Interviewer: What is the target?

Designer: It is ResA, a thiol-disulfide oxidoreductase from Planctomycetes bacterium Poly30, or possibly one domain of it. The binder is a nanobody. Every structure here is a model, and every binding outcome is predicted from those models, not measured.

Interviewer: The target sequence is: MLPAAGRTVLVDTRGKSHDINATLASGKQVAFVFWQPWCTSCKAEAPVASQAATRFSSELEVIGVVSGPEGSVDEDAMKEALFSWGMTYPSIRDTSMELTNGLGIEGAPTIVIVNPDGSIAYNAHVAPEEWGHRTTQ

The starting nanobody, numbered sequentially like the target, is: EVQLVESGGGLVQPGGSLRLSCTASGMILSNSFMGWYRQAPGNQRELAATILSDGTTNYADSVKGRFTISRDKNTVYLQMNSLKPEDTAVYYCHLFRGSPDTWYRIYWGQGTQVTVSS

Modelled complex:
Amino acid sequence: MLPAAGRTVLVDTRGKSHDINATLASGKQVAFVFWQPWCTSCKAEAPVASQAATRFSSELEVIGVVSGPEGSVDEDAMKEALFSWGMTYPSIRDTSMELTNGLGIEGAPTIVIVNPDGSIAYNAHVAPEEWGHRTTQ
Amino acid sequence: EVQLVESGGGLVQPGGSLRLSCTASGMILSNSFMGWYRQAPGNQRELAATILSDGTTNYADSVKGRFTISRDKNTVYLQMNSLKPEDTAVYYCHLFRGSPDTWYRIYWGQGTQVTVSS
Repeated sequence: MLPAAGRTVLVDTRGKSHDINATLASGKQVAFVFWQPWCTSCKAEAPVASQAATRFSSELEVIGVVSGPEGSVDEDAMKEALFSWGMTYPSIRDTSMELTNGLGIEGAPTIVIVNPDGSIAYNAHVAPEEWGHRTTQ
Repeated sequence: EVQLVESGGGLVQPGGSLRLSCTASGMILSNSFMGWYRQAPGNQRELAATILSDGTTNYADSVKGRFTISRDKNTVYLQMNSLKPEDTAVYYCHLFRGSPDTWYRIYWGQGTQVTVSS
């Protein structure tokens, strides 16, 4: 389950706010894509997630998550990855690790898809074969 | 396999001090960091302090000036001074273990109880 309210407005790396509860209430799924700039497997997943974000934009919101306190991520490397990996979706810095911990994330890459009712539709280390239109396992 | 062994919790009066320690087994890779999170009854687990491999520290606002995190190789310490009742919580050692090629792992200690009571 998605953690309780109060931490569901996330600010991306460009300063834009994303209200996760409002998105879920609108009937969309939210996909969190956990990544790090040094993570080669994460790089491989970024184009797939970007295509899904574009293709399923009416039913799915994709948000990248870079976990770790201030100073733990090379900012230049992160900016380079945001540009060069072809990510069409925004990313947030989870500096407190509260989103990461609240979703029980224990490694990257991890893709977690949350249903409008807050239940977890998907949680794995690779992109799903099918995005945005089913909640079946 | 990495294991985290914590110690140092206990009961202390307001204004008192405790020192927590946590030792991580195995090699700590570059791009890894350690820290302490805490969870009070009825609350979510929250950051208290982190320390990076280069010595950079981060603190929650609620503990700044009272808590000091330090590190000696694979052992992290949390010196907690001027303790208040609101610091009562289970304190969890945390390791973010990075990998240079594919993935990271997050490890947690079992938790150690800190109780601040008059």

Where is the site?

Designer: Mostly on target loops, around Trp38, from Gly68 to Ser72, at Met97 and from Ile105 to Pro109. Thr40 and Asn101 contribute from helices.

Interviewer: What happens with F33I and L52F in the binder?

Designer: The pair is predicted to weaken binding sharply. In the baseline, CDR1's Phe33 rests on target Gly68, Pro69 and Ser72, and CDR2's Leu52 on Gly71 and Ser72. The variant has no reliable pose, but trading a flat ring for a branched chain, with more bulk next door, may spoil that fit.

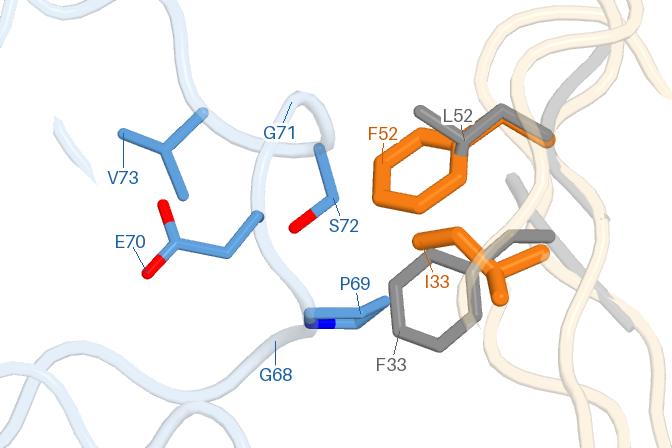
F33I and L52F laid onto the earlier pose beside target Gly68 to Val73, with old side chains gray, new ones orange and target residues blue. Here and below, any dashes link polar atoms that lie close in one sampled model; the text follows the consensus of the predictions, so the two can differ.

Interviewer: And D101E with I106Y, in CDR3?

Designer: That is computed to be strongly unfavorable, with no dependable pose. Binder Asp101 hydrogen-bonds to target Thr40 through backbone atoms, and binder Ile106 lies against target Met97. Both replacements are larger and might crowd these contacts.

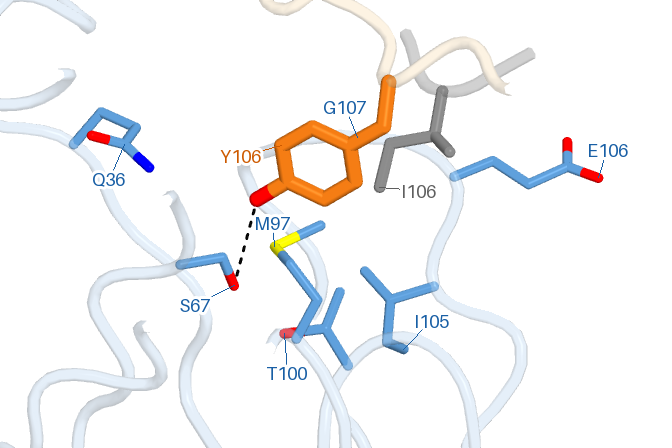
I106Y near target Met97, Thr100 and Glu106.

Interviewer: What about F33Y with L52S?

Designer: These are predicted to diminish binding greatly, leaving the placement uncertain. Tyrosine adds a hydroxyl to the ring on target Pro69, while serine removes most of the nonpolar surface against Gly71 and Ser72. That loop may prefer hydrophobic cover.

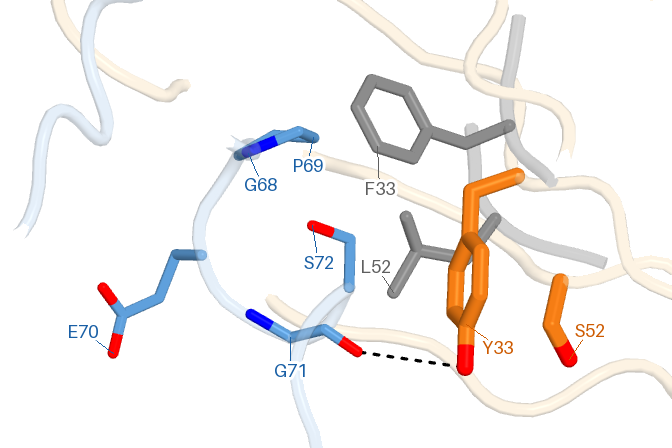
F33Y and L52S beside target Gly68 to Ser72.

Interviewer: How do L52P and F96L fare?

Designer: They are computed to be highly unfavorable, and no convincing pose emerges. Proline could distort CDR2 at target Gly71 and Ser72. In CDR3, leucine removes the ring that Phe96 sets against target Trp38 and Met97, both natural partners for aromatics.

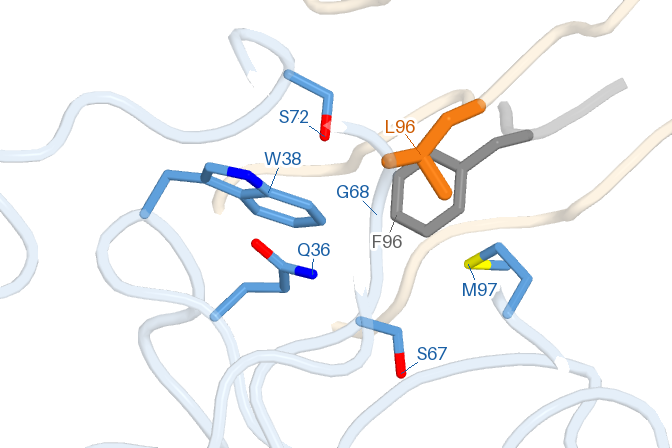
F96L near target Gln36, Trp38 and Met97.

Interviewer: Suppose F96L comes with I106H?

Designer: This too is predicted to weaken binding severely. Both original residues touch target Met97, so shrinking one and making the other polar may strip its hydrophobic cover. Without a trustworthy pose, that is only an inference.

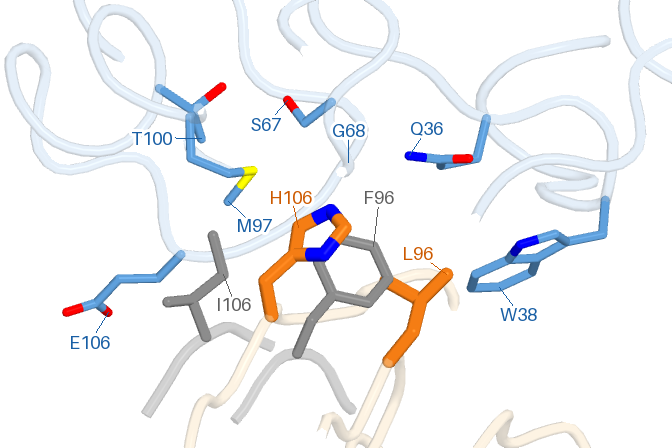
F96L and I106H around target Trp38, Met97 and Glu106.

Interviewer: What do T50E and R105S do?

Designer: They are predicted to diminish binding steeply, and the pose is unresolved. CDR2's Thr50 sits on target Pro69, so glutamate would bring negative charge near Glu70. CDR3's Arg105 only grazes target Glu106 and Gly107, though its positive charge may suit this acidic spot.

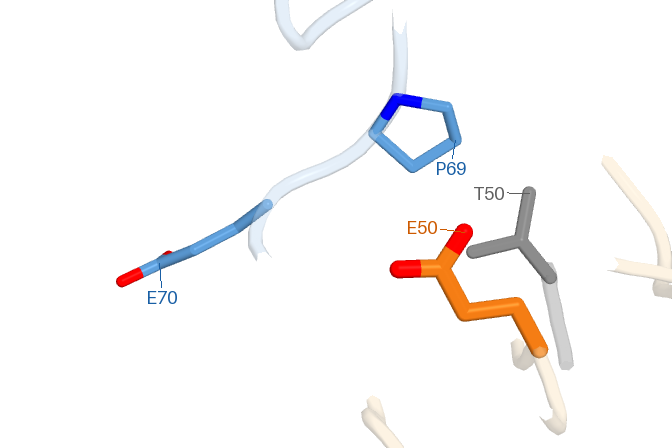
T50E beside target Pro69 and Glu70.

Interviewer: And G98F with I106V?

Designer: The combination is computed to be very unfavorable, with no credible pose. CDR3's Gly98 just brushes target Trp38, and a ring there could crowd it or reshape the loop. Valine shortens the reach toward target Met97.

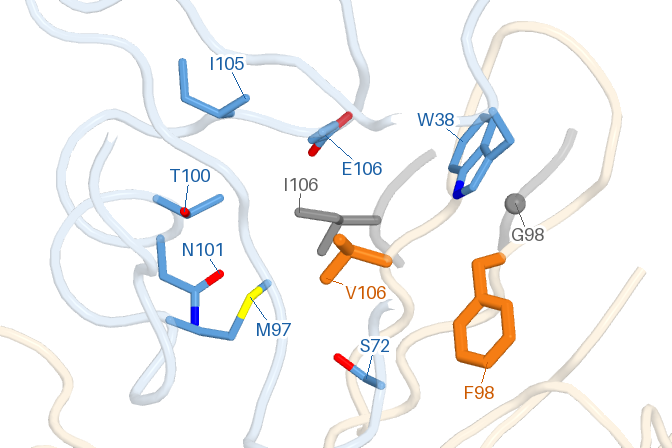
G98F and I106V near target Trp38, Ser72 and Met97.

Interviewer: What about T50V and Y104F?

Designer: They are predicted to weaken binding greatly, and no pose is secure. Each removes a hydroxyl, from Thr50 on target Pro69 and from CDR3's Tyr104 among target Gln36, Trp38, Gly107 and Ala108. Those contacts don't explain so large a loss.

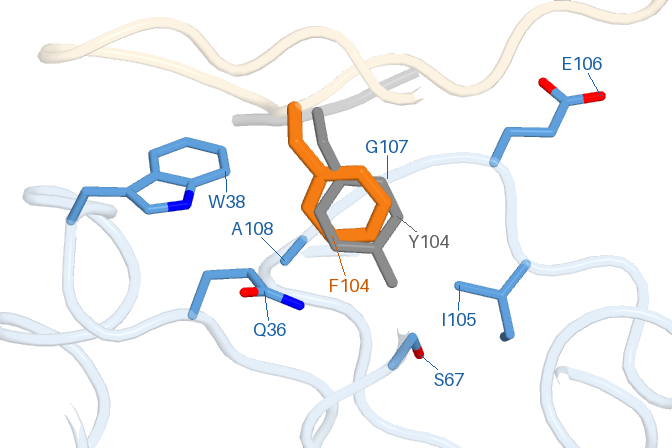
Y104F among target Gln36, Trp38, Gly107 and Ala108.

Interviewer: How about L52D with T102S?

Designer: That design is computed to be strongly unfavorable and cannot be placed confidently. Aspartate swaps Leu52's nonpolar contact for a charge on the target loop bearing Glu70, possibly causing repulsion. CDR3's Thr102 only skims target Cys39 to Ser41, Ala108 and Pro109, and serine merely drops its methyl.

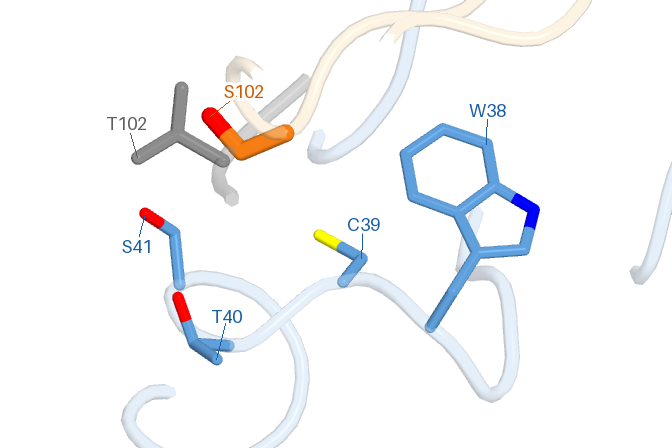
T102S beside target Trp38 to Ser41.

Interviewer: And N31D with R105Y?

Designer: These are predicted to diminish binding heavily, again without a reliable pose. CDR1's Asn31 hardly reaches target Trp38, and Arg105 is similarly marginal at target Glu106, so contacts explain little. Making the binder more negative could matter.

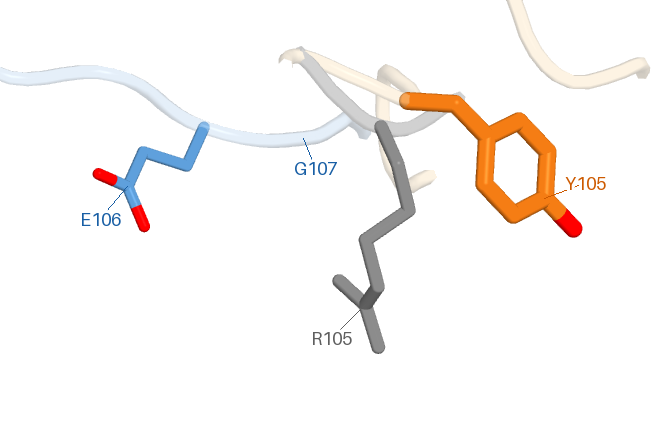
R105Y laid onto the earlier pose, beside target Glu106 and Gly107.

Interviewer: What comes of N58H with T102G?

Designer: This pair is predicted to strengthen binding, and it becomes the baseline. In CDR2, His58 keeps Asn58's contact with target Pro69, adds packing on Glu70 and hydrogen-bonds to Glu70's backbone. Gly102 replaces threonine's glancing contacts with a backbone-to-backbone hydrogen bond to target Thr40, perhaps because glycine can approach more closely. Meanwhile, framework Tyr37 loses its hydrogen bond to target Ser96's backbone, and Ile106 leaves Met97. Either mutation, or both, could account for the gain.

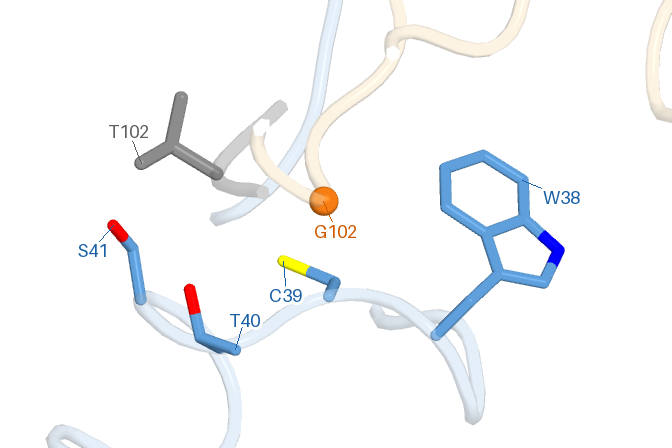
T102G beside target Trp38, Cys39, Thr40 and Ser41.

Interviewer: From that baseline, what do G98K and Y104F do?

Designer: They are computed to be highly unfavorable. Lys98 packs on target Trp38, which glycine only brushed, and hydrogen-bonds to Ser72's backbone, but the pose shifts. Phe104 gives up tyrosine's place at target Gln36 and Trp38 and its backbone bond with Ala108, moving toward Ser67, Thr100 and Ile105. Binder Phe33 also loses target Gly68, and Leu52 loses Ser72. New framework contacts apparently don't compensate, so the baseline stands.

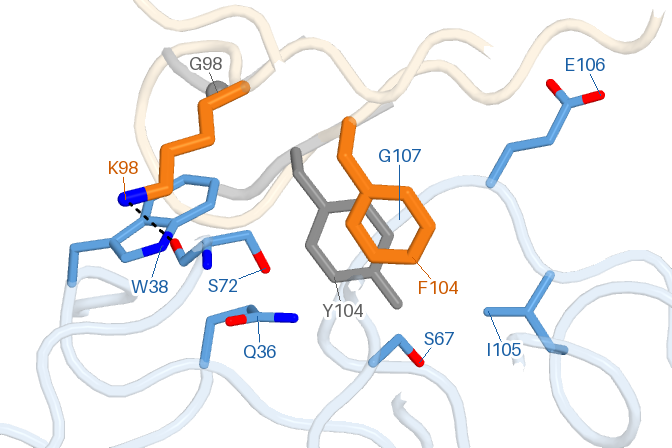
G98K and Y104F near target Trp38, Ser67, Ser72 and Ile105.

Interviewer: What about F96W with I106Q?

Designer: Together they are predicted to boost binding, and both join the baseline. Phe96 by now lies on target Gln36 and Trp38; the broader Trp96 leaves Trp38 and spans Gln36, Ser67, Met97 and Gly107. Gln106 keeps isoleucine's packing and backbone bond with target Glu106, and adds hydrogen bonds to Asn101 and Ile105's backbone, plausibly through its amide. Gly102 gains a backbone bond with target Ser41. Tyr104 trades packing on Gly107 and Ala108 for Cys39, and framework Trp108 leaves Asn101. The two mutations' contributions can't be separated.

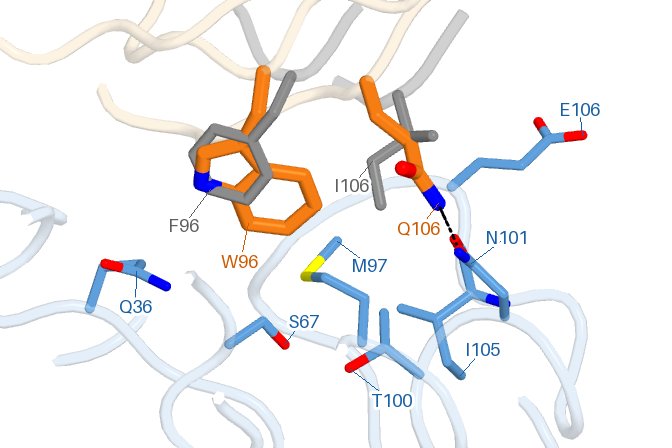
F96W and I106Q among target Gln36, Ser67, Met97, Asn101 and Ile105.

Interviewer: And S99G with Y104F?

Designer: That is predicted to weaken binding sharply. CDR3's Ser99 has no steady contact, and glycine only grazes target Trp38. The pose shifts, with Phe104 leaving target Gln36, Trp38 and Cys39 for Ser67, Thr100 and Ile105 to Gly107, and its backbone bond moving from Ala108 to Glu106. Trp96 gains the Pro69 loop, but Phe33 loses Gly68 and Met97, and Tyr37 loses a hydrogen bond to target Asn101. Without its hydroxyl, the ring at 104 may favor a different niche.

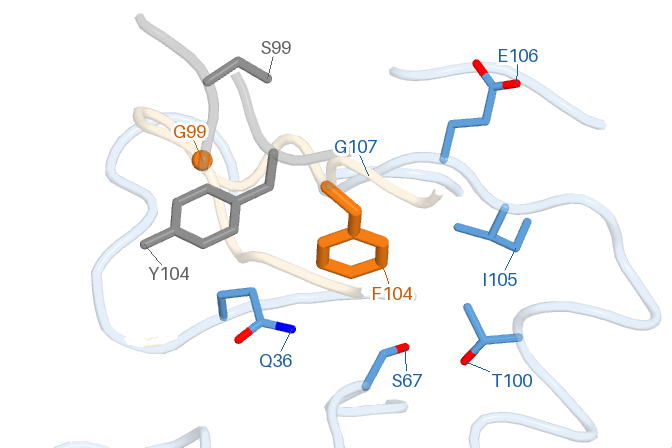
S99G and Y104F near target Ser67, Thr100 and Ile105 to Gly107, with the old binder laid onto the new pose.

Interviewer: What if D54G accompanies Y104F?

Designer: The result is computed to be very unfavorable, with no dependable pose. CDR2's Asp54 makes no steady target contact, whereas Tyr104 lies on Gln36, Trp38 and Cys39. That makes Y104F the likelier cause, although it never appears alone and glycine could loosen CDR2.

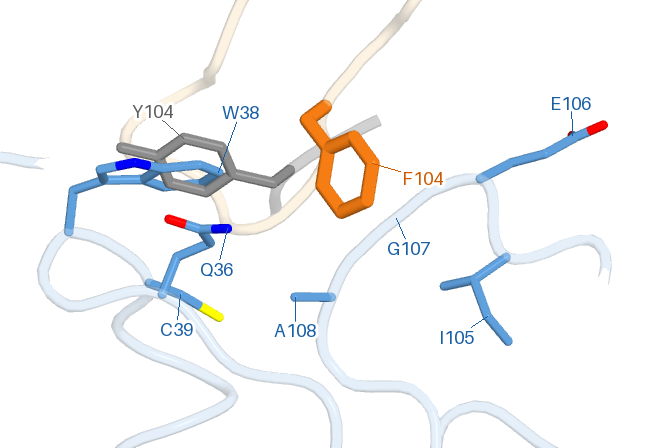
Y104F near target Gln36, Trp38, Cys39 and Ala108.

Interviewer: Which design is best overall?

Designer: The one carrying N58H, F96W, T102G and I106Q. It is predicted to strengthen binding greatly over the start, with moderate confidence in the modeled interface. Its sequence is: EVQLVESGGGLVQPGGSLRLSCTASGMILSNSFMGWYRQAPGNQRELAATILSDGTTHYADSVKGRFTISRDKNTVYLQMNSLKPEDTAVYYCHLWRGSPDGWYRQYWGQGTQVTVSS

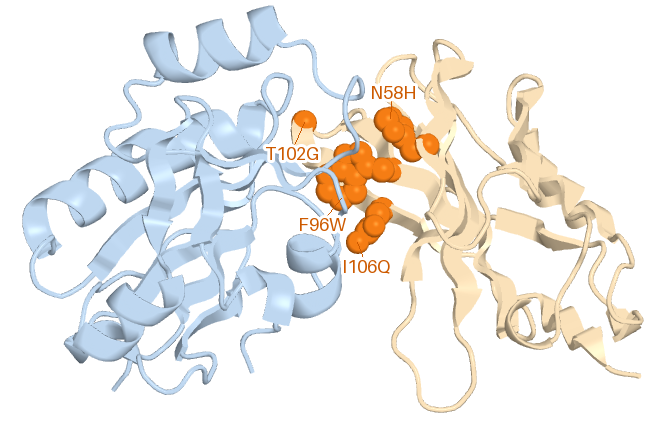
The final complex, with the target pale blue, the binder pale orange and side chains that differ from the start as orange spheres.

Interviewer: So what does this target want from a binder?

Designer: The predictions favor covering the target's Gly68 to Ser72 loop with Phe33, Thr50 and Leu52, with His58 adding a hydrogen bond at Glu70. In CDR3 they favor a broad aromatic at 96, reaching target Met97, and tyrosine at 104, against Gln36, Trp38 and Cys39. Glycine at 102 suits backbone bonding to target Thr40 and Ser41, while Trp103 rests on Ser41, Pro109 and His125. Glutamine at 106 joins framework Tyr37 in hydrogen-bonding to target Asn101.

They disfavor designs that remove Tyr104's hydroxyl, shrink the ring at 96, enlarge Gly98, replace Phe33, Leu52 or Arg105, or put acidic side chains near target Glu70. Since the mutations all come in pairs, each single-position preference remains an inference.